# Side-chain swaps in a minibinder against a Peptoniphilus pRiA4b Orf3-like protein

A phenylalanine on a β-strand, with aliphatic side chains and acidic loops nearby, marked the site studied on the plasmid pRiA4b Orf3-like domain-containing protein from Peptoniphilus. None of the binders was made or assayed; all structures and binding effects were computed.

Target sequence: MKVFKYNLKLRSNDLNIVRDFVARGDFSFHNLSKIIMTCLNWTGEKQITYFIESSKIEITDSRIEIPKTMGINFKSDRDSICENYLDRGSKFVMIYGDETPFVFDIQVVDVIYDYEKEAELLNSIGKEPIESCEGEREYMEIVNILNNPDDSKYDETIEWIGKDYLNNILSIESINENFENLDLILDEENEVEDMSDDSEYSFDIFSDLM

Starting 64-residue binder: MKLDESHIYVFKIQAIKRLFNRNGYTPDDLEEQAEELGEKMREALKLYADGEVDYSEALDLVAS

Predicted structure:
Amino acid sequence: MKVFKYNLKLRSNDLNIVRDFVARGDFSFHNLSKIIMTCLNWTGEKQITYFIESSKIEITDSRIEIPKTMGINFKSDRDSICENYLDRGSKFVMIYGDETPFVFDIQVVDVIYDYEKEAELLNSIGKEPIESCEGEREYMEIVNILNNPDDSKYDETIEWIGKDYLNNILSIESINENFENLDLILDEENEVEDMSDDSEYSFDIFSDLM
Amino acid sequence: MKLDESHIYVFKIQAIKRLFNRNGYTPDDLEEQAEELGEKMREALKLYADGEVDYSEALDLVAS
Repeated sequence: MKVFKYNLKLRSNDLNIVRDFVARGDFSFHNLSKIIMTCLNWTGEKQITYFIESSKIEITDSRIEIPKTMGINFKSDRDSICENYLDRGSKFVMIYGDETPFVFDIQVVDVIYDYEKEAELLNSIGKEPIESCEGEREYMEIVNILNNPDDSKYDETIEWIGKDYLNNILSIESINENFENLDLILDEENEVEDMSDDSEYSFDIFSDLM
Repeated sequence: MKLDESHIYVFKIQAIKRLFNRNGYTPDDLEEQAEELGEKMREALKLYADGEVDYSEALDLVAS
């Protein structure tokens, strides 16, 4: 099957956090988000927005929060197939969170044909950030506290996240065990929107108003 | 530091979300003030790139 090889790196001057992985080229961006959350050992509870720099395209499920009438052209992550927007060498960002997000720089470093797996983590550098943090800045404050036992917030901080947090890194093999059950990770409505037109009555605005 | 298109985009989206969430902006407000907001964003980004303010301070200059 055709897969894209991704390099994902946390945007930070201080931290080196990298995930190299493959995923099917015909995944939606919604399903790509599920793969990335698995690679980061994150739950994915916050808003995810993609920005493709070269075309200035924004892809997100935030259509509920940001009206199209403000002049920003949003595309649905569920309706947007990665290979229709990305190719070898494509650069884009993933924005995780709202006003103070984590930002990840992502590049398609290769396109591989005849790959055996639908998704696979290939390389992992650095402990994933604390998902609930309001961006890299808040996370760095915690990292600095954990590295300084004399900090006035040290005892409080280790009590709720644990002193071994930074050293508790999941192996590549442990992460890849999750991809053995890919169906449990993915949304079943991925990539084929034309088949589900009949379901519009289930979410019809008139039905909700009635 | 030199800012690329992705840095500019991320900053703009964060500022717009603050205007909607904190300052009660509507889509009409954004359109009416688009030129003025664009200038504020460029000035804030210049100060950030020059190291005169940090990122949070730059956002506050546009959307406190």

Each mutant was built on, and compared with, the best binder up to that point, termed the reference.

## 1. Lys17→His

The Lys17→His mutant was predicted to bind the target better. In binder helix 1, lysine had only grazed the target, whereas histidine rested against target loop residues Asp98 and Glu99. A compact ring may have suited this loop better than a flexible chain, although the binder also shifted and lost some helix 2 contacts. The swap was carried forward.

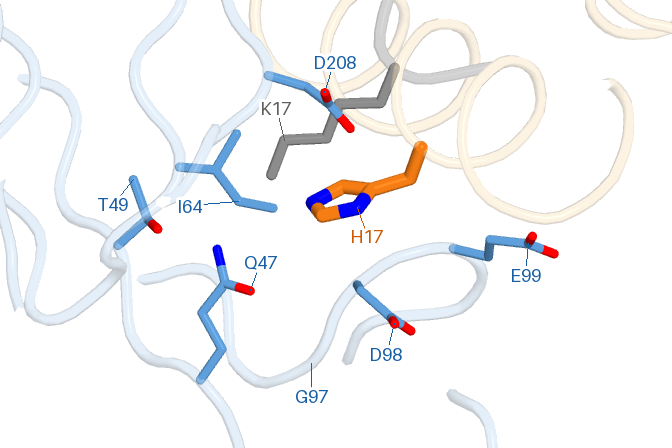
Lys17→His near target Gln47, Asp98 and Glu99, with the old side chain gray, the new one orange and target residues blue. Each close-up shows one of several predicted models, with close polar atoms joined by dashes; the discussion ignores those that don't recur across predictions.

## 2. Arg18→Lys + Ala34→Leu

Relative to the reference, Arg18→Lys + Ala34→Leu greatly weakened the predicted association. Binder Arg18 had lain against target Glu99, and Ala34, in helix 2, had skimmed target Thr69 and Met70. The mutant could not be placed reliably. Leucine may have crowded that target loop, but the swaps were not separated.

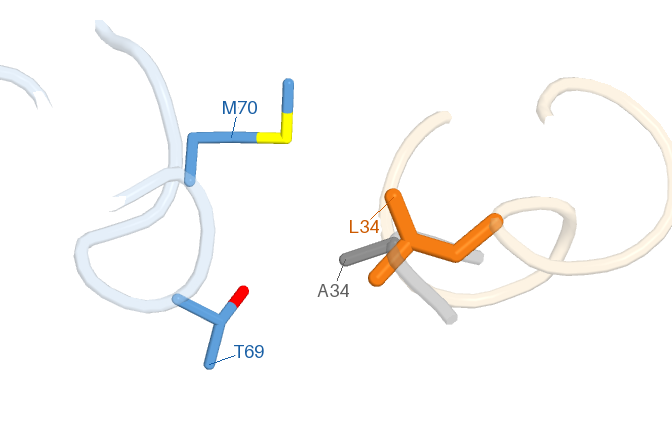
Ala34→Leu beside target Thr69 and Met70.

## 3. Ile13→Ala + Ala34→Ile

The computed outcome of Ile13→Ala + Ala34→Ile was a strongly destabilized complex. Ile13, in binder helix 1, had lacked a steady partner. In a shifted pose, Ala13 met target Phe51 and Phe206, and Ile34 met target Asp208 and Leu209, but binder Ser6 lost its hydrogen bond to target Arg11. The new contacts apparently did not compensate for the displacement.

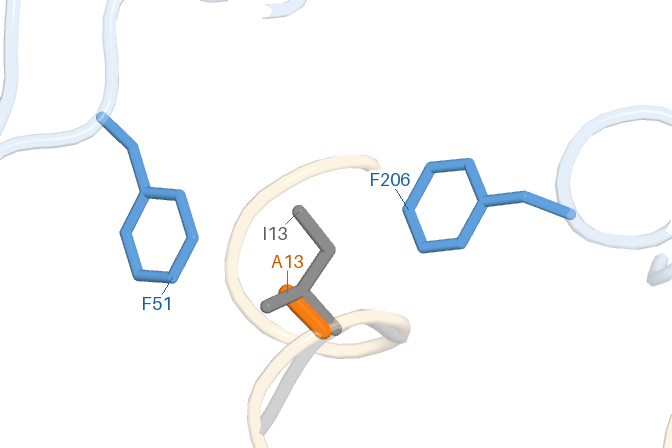
Ile13→Ala near target Phe51 and Phe206, with the old binder overlaid on the new pose.

## 4. Tyr9→Leu + Glu31→Asp

For predicted binding, Tyr9→Leu + Glu31→Asp was highly detrimental. Tyr9, in binder helix 1, had covered target Phe51 and Ile95 and hydrogen-bonded to target Glu58. Glu31, in helix 2, had touched target Pro67 and hydrogen-bonded to target Thr69. No dependable pose remained, perhaps because the shorter replacements could not reach these partners.

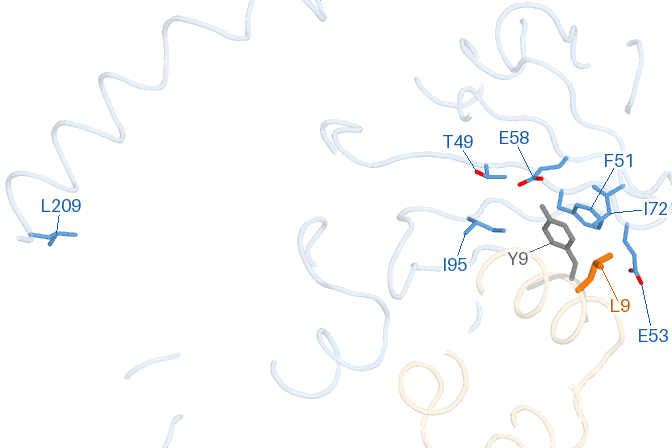
Tyr9→Leu among target Phe51, Glu58 and Ile95.

## 5. Ser6→Ala + Lys12→Ala

Ser6→Ala + Lys12→Ala yielded a much looser predicted binder than the reference, with no well-defined placement. In binder helix 1, Ser6 had hydrogen-bonded to target Arg11 and Glu53, and Lys12 had leaned on target Met210. Alanine lacks the hydroxyl those bonds required, a plausible cause, though shortening Lys12 may also have mattered.

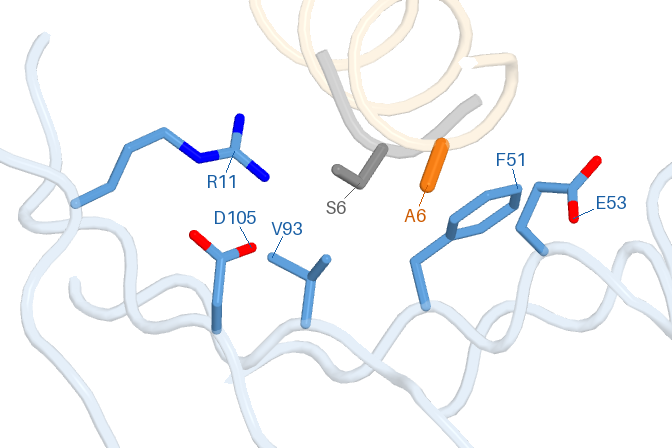
Ser6→Ala beside target Arg11, Glu53 and Val93.

## 6. Tyr9→Leu + Lys12→Trp

Compared with the reference, Tyr9→Leu + Lys12→Trp was expected to bind far worse. The mutant again lacked the ring that had faced target Phe51 and Ile95, and a bulky indole replaced the lysine beside target Met210. No trustworthy pose emerged. Suspicion fell on the swap shared with mutant 4, though neither mutant isolated it.

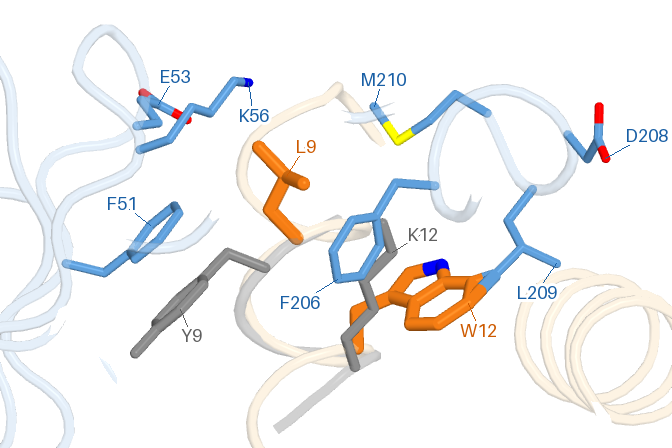
Tyr9→Leu + Lys12→Trp near target Phe51, Phe206 and Met210.

## 7. Ile13→Gln + Ile16→Asn

The Ile13→Gln + Ile16→Asn mutant was predicted to bind much worse, and its position on the target was uncertain. In binder helix 1, Ile16 had contacted target Met70 and Leu209, while Ile13 had no consistent partner. Polar amides are costly to bury and may have left this helical face too hydrophilic; asparagine is also a poor helix former.

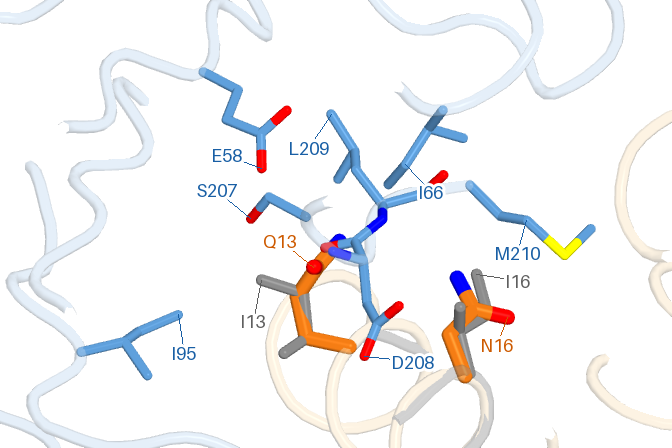
Ile13→Gln + Ile16→Asn overlaid on the earlier pose, near target Ile66, Ile95 and Leu209.

## 8. Tyr9→Phe + Ile13→Tyr

Relative to the reference, Tyr9→Phe + Ile13→Tyr greatly strengthened the modelled association. As the pose adjusted, binder Phe9 gave up the hydrogen bond to target Glu58 but kept the ring's packing and added target Thr49. Binder Tyr13 reached target Thr49, Ile95 and Asp98 and hydrogen-bonded to the backbone of target Gly97. It probably filled space that isoleucine had left unused, but the gain belonged to the pair, and both swaps were carried forward.

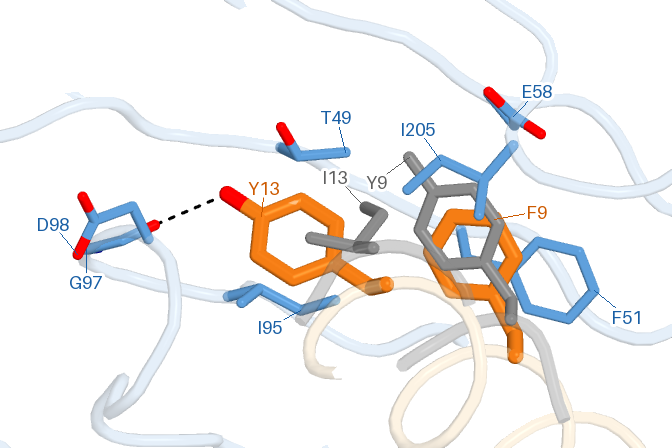
Tyr9→Phe + Ile13→Tyr with target Thr49, Phe51, Ile95 and Gly97.

## 9. Glu5→Ala + Arg18→His

Glu5→Ala + Arg18→His left the computed stability of the complex about unchanged. Binder position 5, early in helix 1, lost its salt bridge to target Lys56 but still touched target Phe51, and His18 preserved the contact with target Glu99. The salt bridge seemed dispensable, as exposed ion pairs often are. The reference was retained.

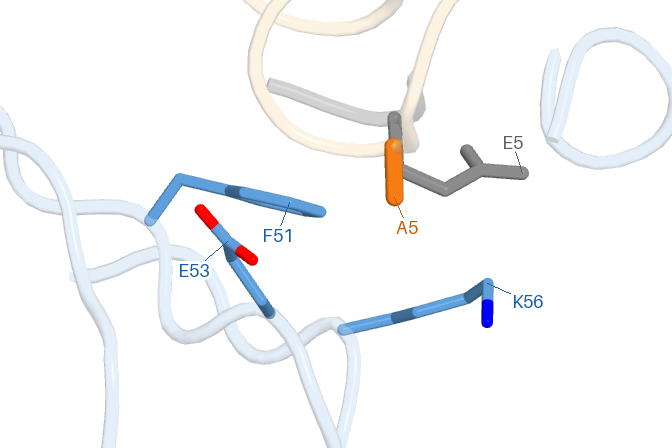
Glu5→Ala beside target Phe51, Glu53 and Lys56.

## 10. Ser6→Thr + Leu37→Phe

In terms of predicted binding, Ser6→Thr + Leu37→Phe was roughly neutral and was not adopted. Binder Thr6 kept the hydrogen bond to target Arg11, lost that to target Glu53 and gained packing against target Val93. Position 37, in binder helix 2, merely traded a glancing contact with target Leu209 for one with target Met70. A small hydroxyl-bearing residue appeared sufficient at position 6.

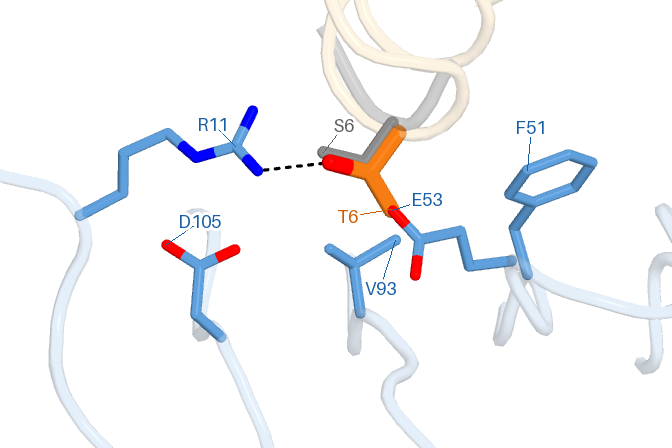
Ser6→Thr among target Arg11, Glu53 and Val93.

## 11. Ser6→Met + Asn21→Tyr

Ser6→Met + Asn21→Tyr gave a binder modelled as far looser than the reference, without a credible pose. Binder Ser6 had hydrogen-bonded to target Arg11 and Glu53, and Asn21, late in helix 1, to target Asp98 and Glu99. Larger side chains plausibly disrupted polar anchoring at either or both ends of the helix.

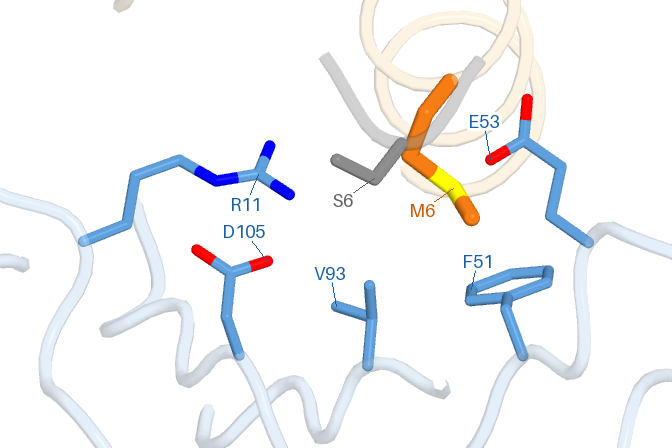
Ser6→Met near target Arg11, Glu53 and Asp105.

## 12. Asp4→Ser + Ile16→Val

Against the reference, Asp4→Ser + Ile16→Val was expected to bind better. Asp4, in the binder loop before helix 1, had sat near the likewise negative target Glu53, so serine presumably relieved repulsion. Binder position 16 left target Ile205 and Phe206 and only brushed target Ile64 and Ile66. In the shifted pose, binder Ser6 reached target Val93 and binder Phe9 reached target Ile66. Both swaps were carried forward, their separate contributions unknown.

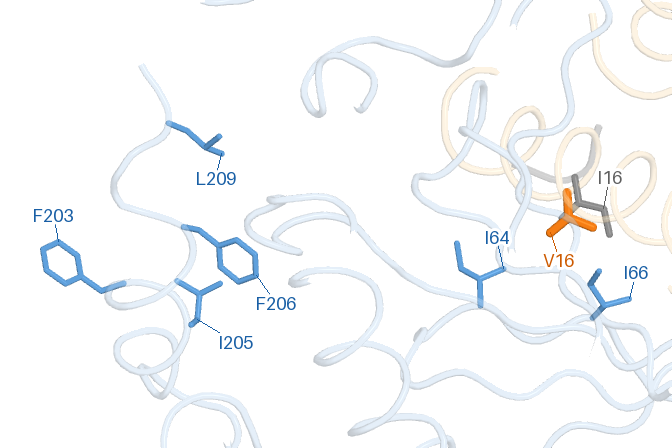
Ile16→Val with target Ile64, Ile66, Ile205 and Phe206.

## 13. Ser6→Leu + Arg18→Asn

The Ser6→Leu + Arg18→Asn mutant was predicted to bind far worse and found no convincing placement. Leucine could not reproduce serine's hydrogen bonds to target Arg11 and Glu53, nor asparagine the salt bridge from binder Arg18 to target Glu99. Since histidine had been tolerated at position 18, the lost hydroxyl was the likelier cause.

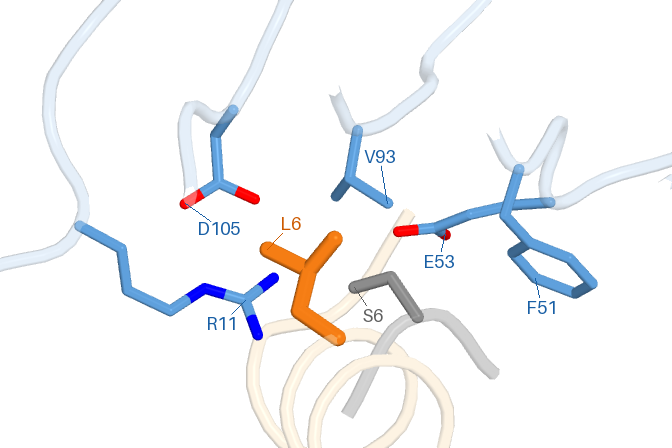
Ser6→Leu overlaid on the earlier pose, beside target Arg11, Glu53 and Val93.

## 14. Phe9→Leu + Val16→Ile

Relative to the reference, Phe9→Leu + Val16→Ile sharply weakened the computed association. Binder Phe9 had nestled among target Thr49, Phe51, Glu58, Ile66, Ile72 and Ile95, of which leucine retained only Phe51. Binder Ile16 made no lasting contact. Earlier references had accommodated that isoleucine, so the missing ring probably explained most of the decline.

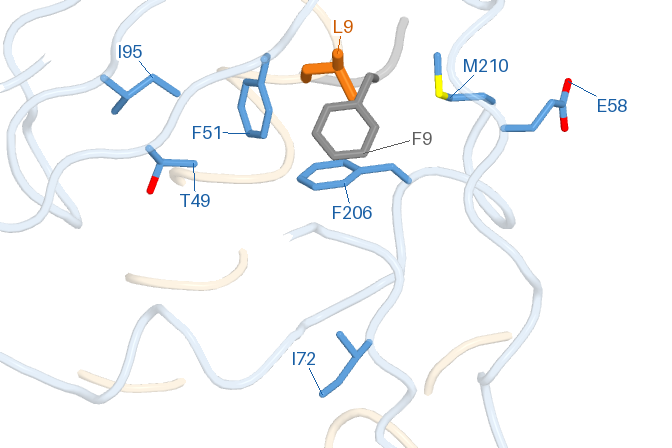
Phe9→Leu among target Thr49, Phe51, Ile72 and Ile95.

## 15. His17→Phe + Ala63→Leu

The predicted outcome of His17→Phe + Ala63→Leu was a destabilized complex. Binder Phe17 stayed against target Asp98 and Glu99 but lacked histidine's hydrogen bond to target Gln47 and its contact with target Ile64. The pose moved, drawing binder Phe9 off target Ile66 and Ile72. Binder position 63, in the terminal loop, had no steady partner in either form, suggesting that the polar ring at 17 was what mattered.

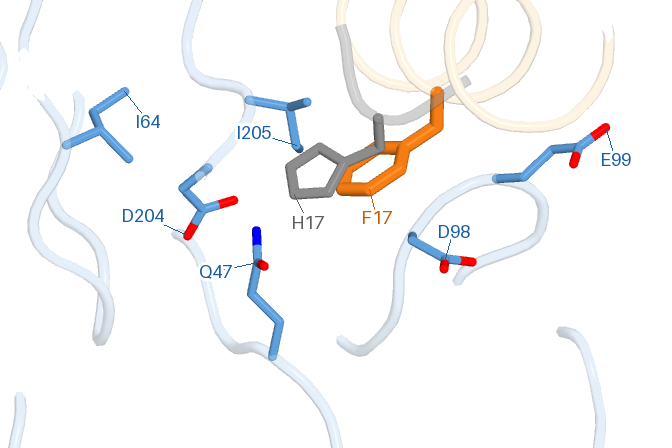
His17→Phe near target Gln47, Ile64, Asp98 and Glu99.

## Final design and interface preferences

Mutant 12 was the best overall, with far better predicted binding than the start. It carried Asp4→Ser + Tyr9→Phe + Ile13→Tyr + Ile16→Val + Lys17→His.

Final sequence: MKLSESHIFVFKYQAVHRLFNRNGYTPDDLEEQAEELGEKMREALKLYADGEVDYSEALDLVAS

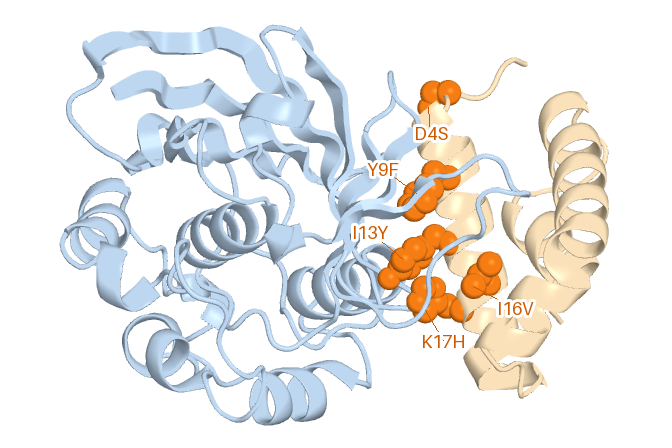
The final complex, with the target pale blue, the binder pale orange and side chains differing from the start as orange spheres.

The predictions favored an interface carried by binder helix 1, although most preferences were inferred from paired swaps. At its center, they favored phenylalanine at 9 against target Phe51 and Ile95, tyrosine at 13 reaching the backbone of target Gly97, and histidine at 17 bonding to target Gln47. Polar residues held the ends: serine or threonine at 6 faced target Arg11, while binder Gln14, Arg18, Asn21 and Arg22 engaged the acidic loop around target Glu99. Helix 2 added nonpolar contacts with target Pro67 and Met70.

The predictions disfavored mutants with leucine at 9, no hydroxyl at 6, amides at both 13 and 16, phenylalanine at 17 or bulky residues at 34. They also suggested avoiding a negative charge at binder position 4, next to target Glu53.